The target was a tetratricopeptide repeat-containing protein from Lachnospiraceae, possibly just one domain of it. The site was a largely helical surface, mixing aromatic and aliphatic side chains with charges of both signs.

The target sequence: MNIDIPEMLIRAQELQKGGDYTYSRKLYKEFFECNDTHPLRFKALFEVADNYYHAKNYKSAKHGYEDFLEYCSVQEDVTEQESGWIDAYTKLANSRLKMIEQIVDKGKK

The starting binder, a 120-residue nanobody: QVQLQESGGGLVQAGGSLRLSCAASGSTSGIRAMGWYRQAPGKQRELVAAINWIRRIKYANSVKGRFTISRDNAANTVYLQMNSLKPEDTAVYYCNVVHREDGGPAEDYWGQGTQVTVSS

Computed backbone of the complex, before any changes:
Amino acid sequence: MNIDIPEMLIRAQELQKGGDYTYSRKLYKEFFECNDTHPLRFKALFEVADNYYHAKNYKSAKHGYEDFLEYCSVQEDVTEQESGWIDAYTKLANSRLKMIEQIVDKGKK
Amino acid sequence: QVQLQESGGGLVQAGGSLRLSCAASGSTSGIRAMGWYRQAPGKQRELVAAINWIRRIKYANSVKGRFTISRDNAANTVYLQMNSLKPEDTAVYYCNVVHREDGGPAEDYWGQGTQVTVSS
Repeated sequence: MNIDIPEMLIRAQELQKGGDYTYSRKLYKEFFECNDTHPLRFKALFEVADNYYHAKNYKSAKHGYEDFLEYCSVQEDVTEQESGWIDAYTKLANSRLKMIEQIVDKGKK
Repeated sequence: QVQLQESGGGLVQAGGSLRLSCAASGSTSGIRAMGWYRQAPGKQRELVAAINWIRRIKYANSVKGRFTISRDNAANTVYLQMNSLKPEDTAVYYCNVVHREDGGPAEDYWGQGTQVTVSS
């Protein structure tokens, strides 16, 4: 990718790696909300959910992955690169949703 | 908590236009959706238009093609452009914000309402 990575997303990724899932997802959320055509908006939206997942907040993670899938389903005129990002993150989101379903089912007794 | 500041509304002739706005302040990071509902006398409150945080837009069938919702995410402000107004659009219009804190239930916040009156 020849796109300069915004400093905000670099910091969000560093926070996630360091385990600060709350502040990381706030940065990803802010980026998505303020950058409605940037190619990295798909990553940012996915990572909001993934930060909830890593924090083991499975209810919020589930909502976030569903929001991601809904957003992707109505996108039009995306670039070939963006289409590749959408495809990759959609597969991961669906995998995460299956994992969450299994975790929740084990917690029901 | 979320505070809402509504503006716009008033009296307009049929075929005319009005623009409503609603600015949210306070705990805005939890806002999931913003929009408008309306209630005419003796009727139930009905959805007019909403835009959620992932920019998915929903309109009531009765306003499609005439009303346009938009959002300034940086200002947490939502706008409703109402064109080709009809007498049946006469109602009190309420700004609505859906807010959710981490792990909590969604909560609705409502504006005070603004009267829109369309005369023939």

All structures and binding changes here were computed, and none was checked by measurement. Numbering runs sequentially along each chain, without an antibody scheme. Every swap was made in the binder, and the residues it touched belong to the target. Each round was compared with the reference, the best design up to then.

We begin in CDR2 with Arg56 to Pro. The arginine lay against Glu70 and Val74, forming a salt bridge with the glutamate. Once proline was introduced, the predicted interaction weakened sharply. No reliable pose emerged, but proline's ring may have strained the loop.

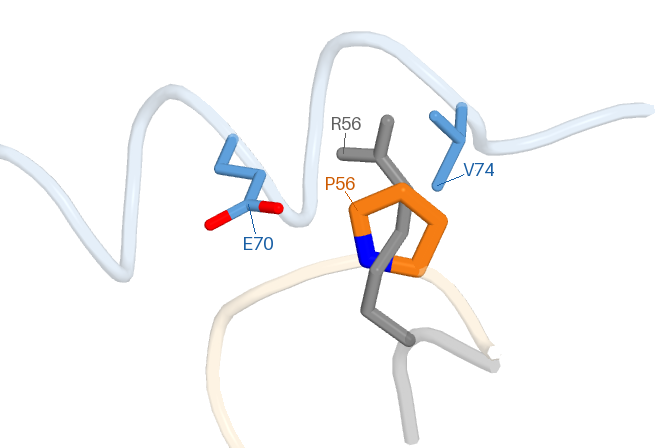
Arg56 to Pro, overlaid on the earlier pose near Glu70 and Val74, with the old side chain gray, the new one orange and target residues blue. Each close-up shows one of several predicted models, with close polar atoms joined by dashes; the discussion ignores those that don't recur across predictions.

Next came Ile54 to Val, at a residue nestled among Phe32, Leu45, Asp67, Glu70 and Tyr71. The binder's modelled grip loosened. The variant could not be placed with confidence; perhaps valine, one carbon shorter, underfilled this partly hydrophobic patch.

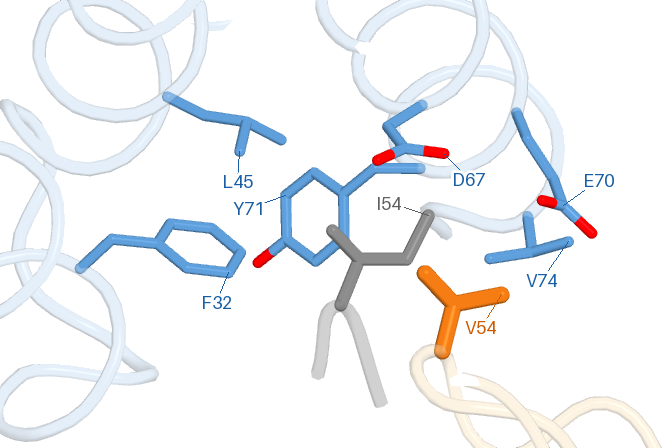
Ile54 to Val among the target's Phe32, Leu45, Asp67, Glu70 and Tyr71.

Trp53 to Phe changed a ring that contacted the target's Lys29, Phe32, Glu33 and Leu45 and hydrogen-bonded to Asp67. Given this swap, the model expected diminished binding. The pose was again uncertain, though phenylalanine's smaller surface and lack of a ring NH offered a plausible explanation.

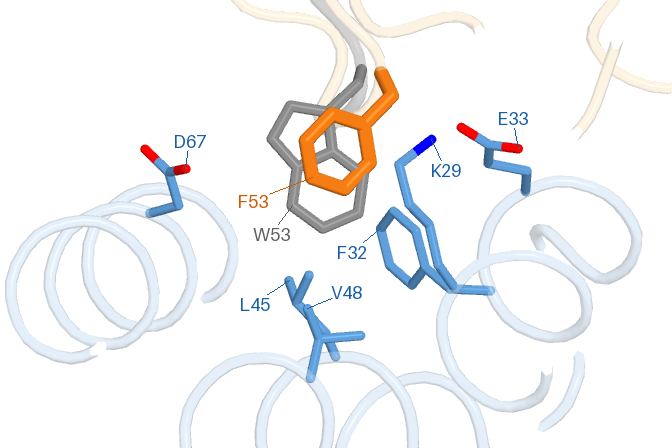
Trp53 to Phe beside the target's Lys29, Phe32, Glu33, Leu45 and Asp67.

Arg56 to Ile returned to the arginine touching Glu70 and Val74. Checked in silico, it looked like an upgrade, and it became the reference. Isoleucine kept both contacts without the salt bridge, while the binder's framework Asn73 stopped leaning on Glu33. A compact hydrophobic group probably suited Val74, and exposed salt bridges often contribute little.

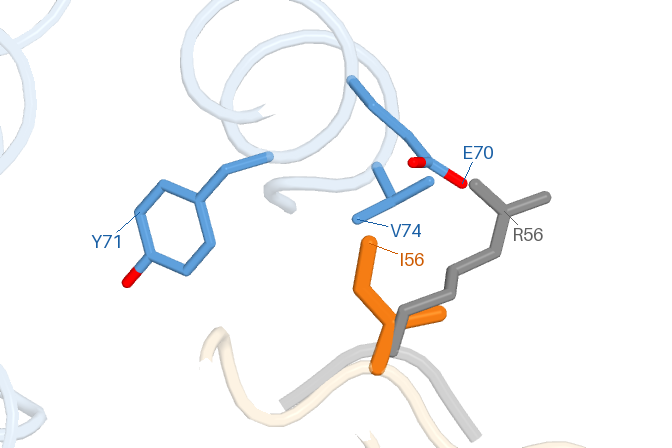
Arg56 to Ile near the target's Glu70, Tyr71 and Val74.

In CDR3, Asp102 to Leu replaced a residue that rested against the target's Tyr52 and hydrogen-bonded to it. Engineered into the reference, it loosened predicted binding. Leucine only grazed Arg25, and the binder's Gly103 lost its backbone hydrogen bond to Ser60. This polar spot seemed to need an acceptor that leucine could not supply.

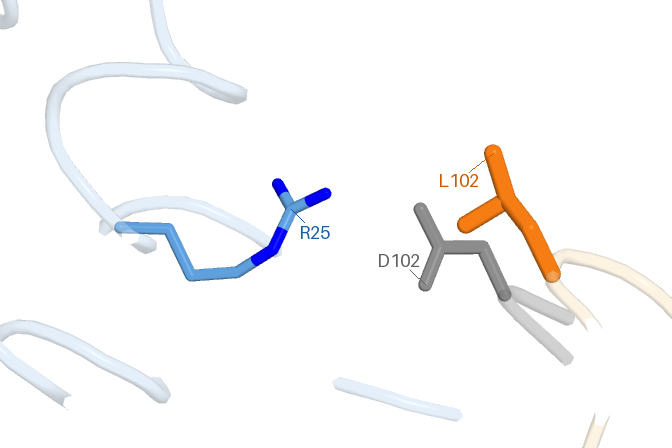
Asp102 to Leu near the target's Arg25, with the old binder overlaid on the new pose.

The next round paired Ser29 to Asp, in CDR1, with Pro105 to Asp, in CDR3. The serine brushed the target's Lys29, and the proline had no lasting partner. With both introduced, the computed interaction strengthened, and both were carried forward. Asp29 formed salt bridges with Arg25 and Lys29, Asp105 formed one with Lys59, and the binder's Gly104 backbone also bonded to Lys59. Charge complementarity likely helped, though neither swap was tested alone.

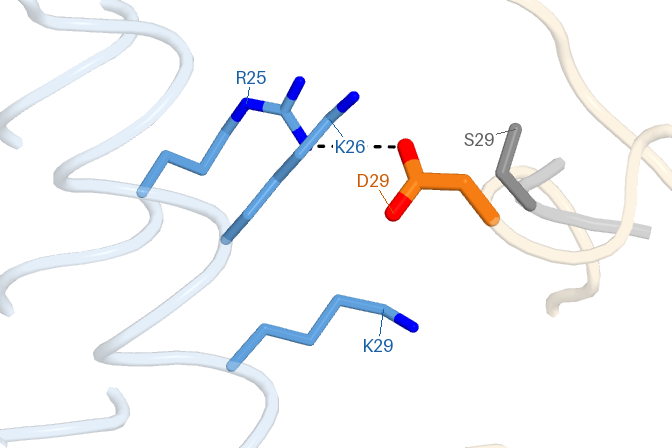
Ser29 to Asp facing the target's Arg25, Lys26 and Lys29.

Arg55 to Trp came with Arg100 to Leu. Arg55 hydrogen-bonded to the Phe32 backbone and lay against Phe32 and Asp36; Arg100 rested on His63. The predicted grip loosened greatly. The new side chains kept that packing, and the binder's Trp53 reached Val48, but the hydrogen bonds from position 55 and Gly104 disappeared. Packing apparently could not replace polar contacts, although either swap might have been responsible.

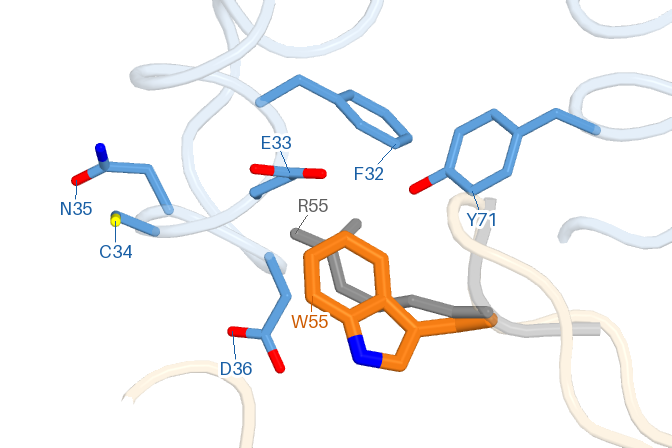
Arg55 to Trp beside the target's Phe32, Glu33 and Asp36.

Then came Arg32 to Gln with Asn52 to Ser. The arginine skimmed the target's Lys29, while the asparagine had no steady contact. The model expected improved binding, and this pair joined the reference. Gln32 just reached Asp67, Ser52 found no partner, Trp53 gained contact with Glu33, and Gly104 lost its bond to Lys59. Removing a positive charge near a lysine may have helped, but the contacts explained little.

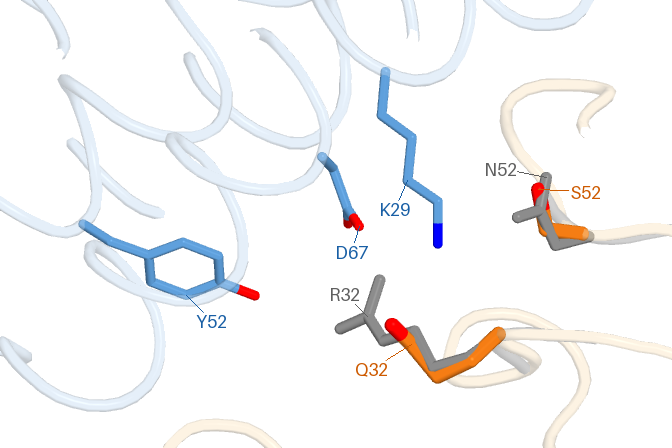
Arg32 to Gln and Asn52 to Ser near the target's Lys29, Tyr52 and Asp67.

Arg100 to Asn changed only the residue lying on His63. In silico, it looked like a major downgrade. Asparagine made no stable contact, the binder's Trp53 lost its hydrogen bond to Asp67, and its Asp102 no longer leaned on Tyr52. The long arginine may have been steadying the wider interface.

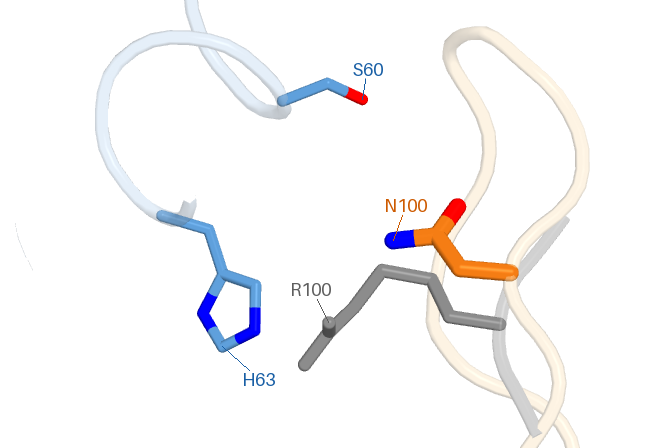
Arg100 to Asn near the target's Ser60 and His63.

Arg55 to Asp was combined with Gly104 to Arg. Arg55 now bonded to the backbones of both Phe32 and Glu33 and touched Phe32 and Asp36, while Gly104 grazed Lys59. Built into the reference, the pair greatly loosened modelled binding. Asp55 lost its hold on the target, and Arg104 still only grazed Lys59. Each swap put a charge near its own kind, so either could have hurt.

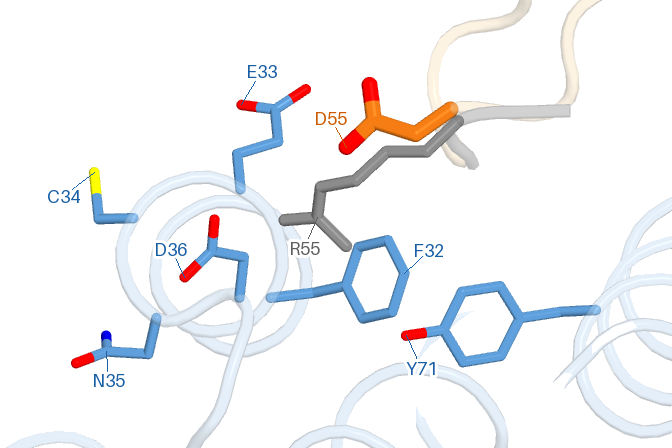
Arg55 to Asp beside the target's Phe32, Glu33 and Asp36.

Trp53 to Glu and Arg55 to His altered both the ring spanning Phe32 and Leu45 and the arginine holding the target's backbone. Once they were introduced, the predicted interaction weakened severely. With no trustworthy pose, the cause remained uncertain, but glutamate seemed ill suited to a hydrophobic patch flanked by Glu33 and Asp67.

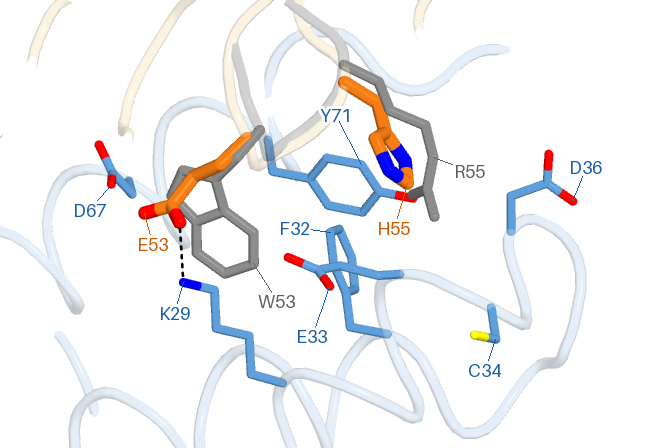
Trp53 to Glu and Arg55 to His near the target's Phe32, Glu33, Asp36 and Asp67.

Asp29 to Ser and Ile56 to Arg restored two starting residues. Asp29 by now made a backbone hydrogen bond to the target's Lys29, and Ile56 touched Glu70 and Val74. The computed grip slackened. Serine made only glancing contact with Lys29, while arginine recovered its Glu70 salt bridge. This fitted the earlier preference for isoleucine, though the serine may have contributed.

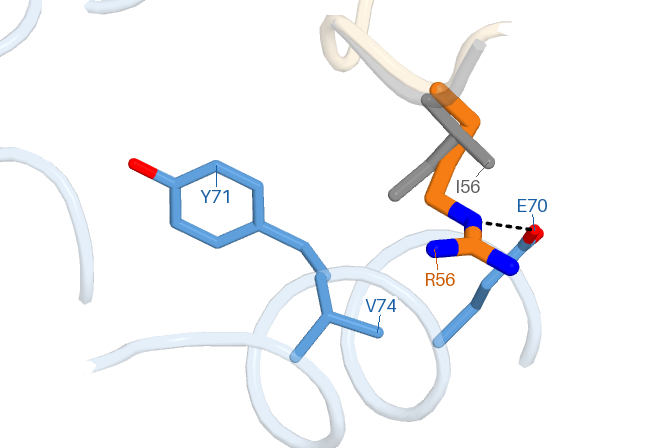
Ile56 to Arg near the target's Glu70, Tyr71 and Val74.

Ile56 to Thr and Arg100 to Trp changed the residues resting on Glu70 and Val74, and on His63, respectively. Given these, the model expected much poorer binding. Threonine touched and hydrogen-bonded to Glu70 but let go of Val74, while tryptophan stayed against His63. Losing either the hydrophobic contact or the arginine could have explained it.

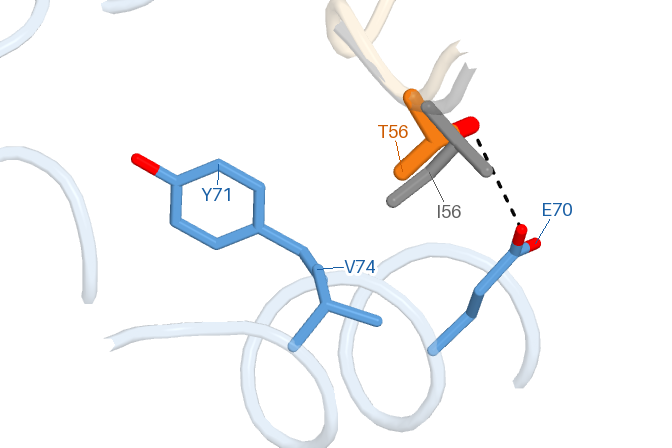
Ile56 to Thr near the target's Glu70, Tyr71 and Val74.

Gln32 to Tyr came with Gly104 to Asp, at residues that lightly brushed Asp67 and Lys59, respectively. Checked computationally, this looked like a downgrade. Tyrosine lay against Asp67 and hydrogen-bonded to it, while the binder's Trp53 lost its own bond there; Asp104 merely skimmed Lys59. Tyrosine may have competed with the tryptophan, or the loop may have missed glycine's flexibility.

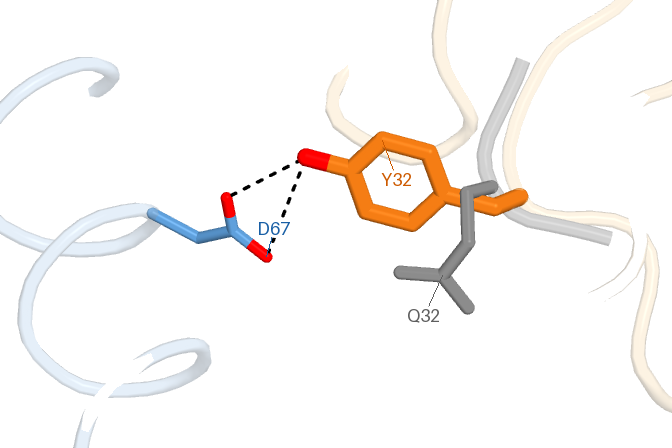
Gln32 to Tyr beside the target's Asp67.

Arg55 to Lys and Arg100 to Thr replaced the arginines at the Phe32 and Glu33 backbone and at His63. Together they loosened predicted binding considerably. Lysine kept the Phe32 hydrogen bond, touched Phe32 and Glu33, and formed a salt bridge with Asp36, but lost the Glu33 backbone bond. Threonine had no steady partner, and the binder's Ile54 left Tyr71. Lysine may have imitated arginine poorly, but shortening position 100 could have sufficed.

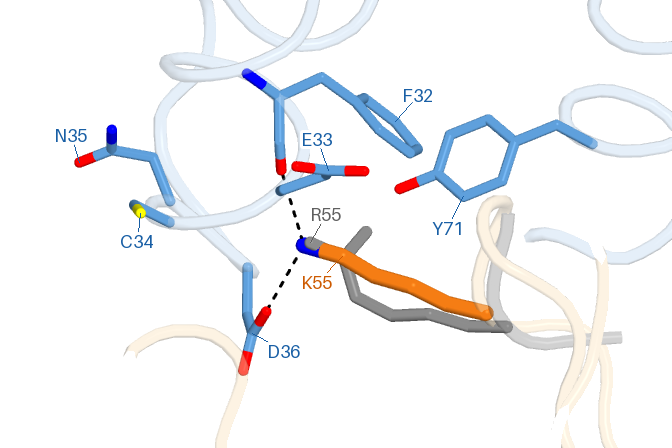
Arg55 to Lys beside the target's Phe32, Glu33 and Asp36.

Arg55 to Leu changed that backbone-binding arginine again, alongside Asp105 to Glu, at the salt bridge with Lys59. With these in place, the modelled interaction weakened. Leucine scarcely reached Asp36, and glutamate only brushed Lys59. Leucine's side chain cannot donate hydrogen bonds, and the longer acid perhaps sat out of register; their shares could not be separated.

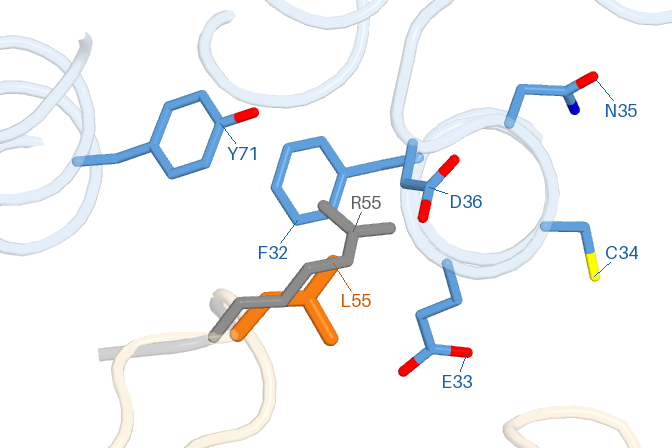
Arg55 to Leu beside the target's Phe32, Glu33 and Asp36.

Ile54 to Leu was paired with Asp105 to Ser. The isoleucine contacted Phe32, Leu45, Asp67 and Tyr71, and the aspartate paired with Lys59. The binder's predicted grip loosened. Leucine lost Tyr71, serine offered Lys59 a hydrogen bond in place of the salt bridge, and Trp53 lost its bond to Asp67. Altered branching, the missing charge or both probably mattered.

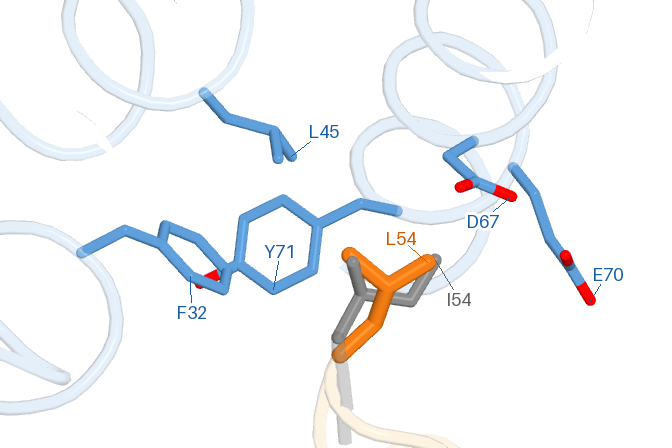
Ile54 to Leu among the target's Phe32, Leu45, Asp67 and Tyr71.

The best design overall therefore carried Ser29 to Asp, Arg32 to Gln, Asn52 to Ser, Arg56 to Ile and Pro105 to Asp. It was predicted to bind far better than the start, with moderate confidence in its modelled interface.

Its sequence: QVQLQESGGGLVQAGGSLRLSCAASGSTDGIQAMGWYRQAPGKQRELVAAISWIRIIKYANSVKGRFTISRDNAANTVYLQMNSLKPEDTAVYYCNVVHREDGGDAEDYWGQGTQVTVSS

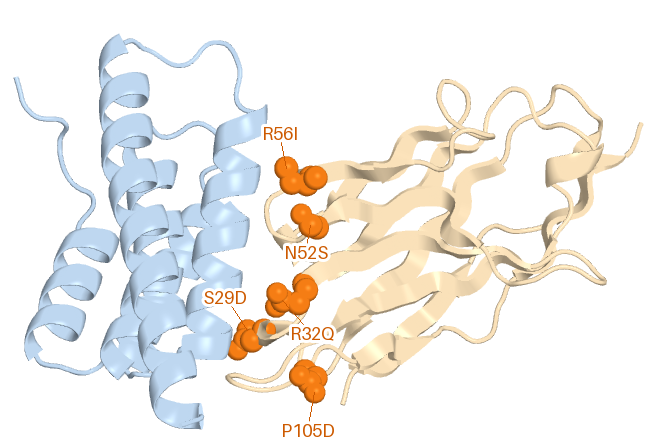
The final complex, with the target pale blue, the binder pale orange and side chains differing from the start as orange spheres.

So what did this target want? The predictions favored a hydrophobic CDR2 core: tryptophan at 53, covering Phe32 and Leu45 while bonding to Asp67, isoleucine at 54 reaching Tyr71, and isoleucine at 56 against Val74. They favored arginine at 100, on His63, and at 55, donating hydrogen bonds to the target's backbone, although 55 was never changed alone.

Around that core, they favored aspartate at 102 for the target's Arg25 and Tyr52 and, on evidence from paired swaps, aspartates at 29 and 105 facing its Lys29 and Lys59. Gln32 and Ser52 came as a pair, with no clear interface role. The models argued against shrinking 53 or 54, placing proline at 56, putting leucine at 102, or replacing either arginine. A new salt bridge or hydrogen bond did not reliably improve predicted binding when established contacts were lost alongside it.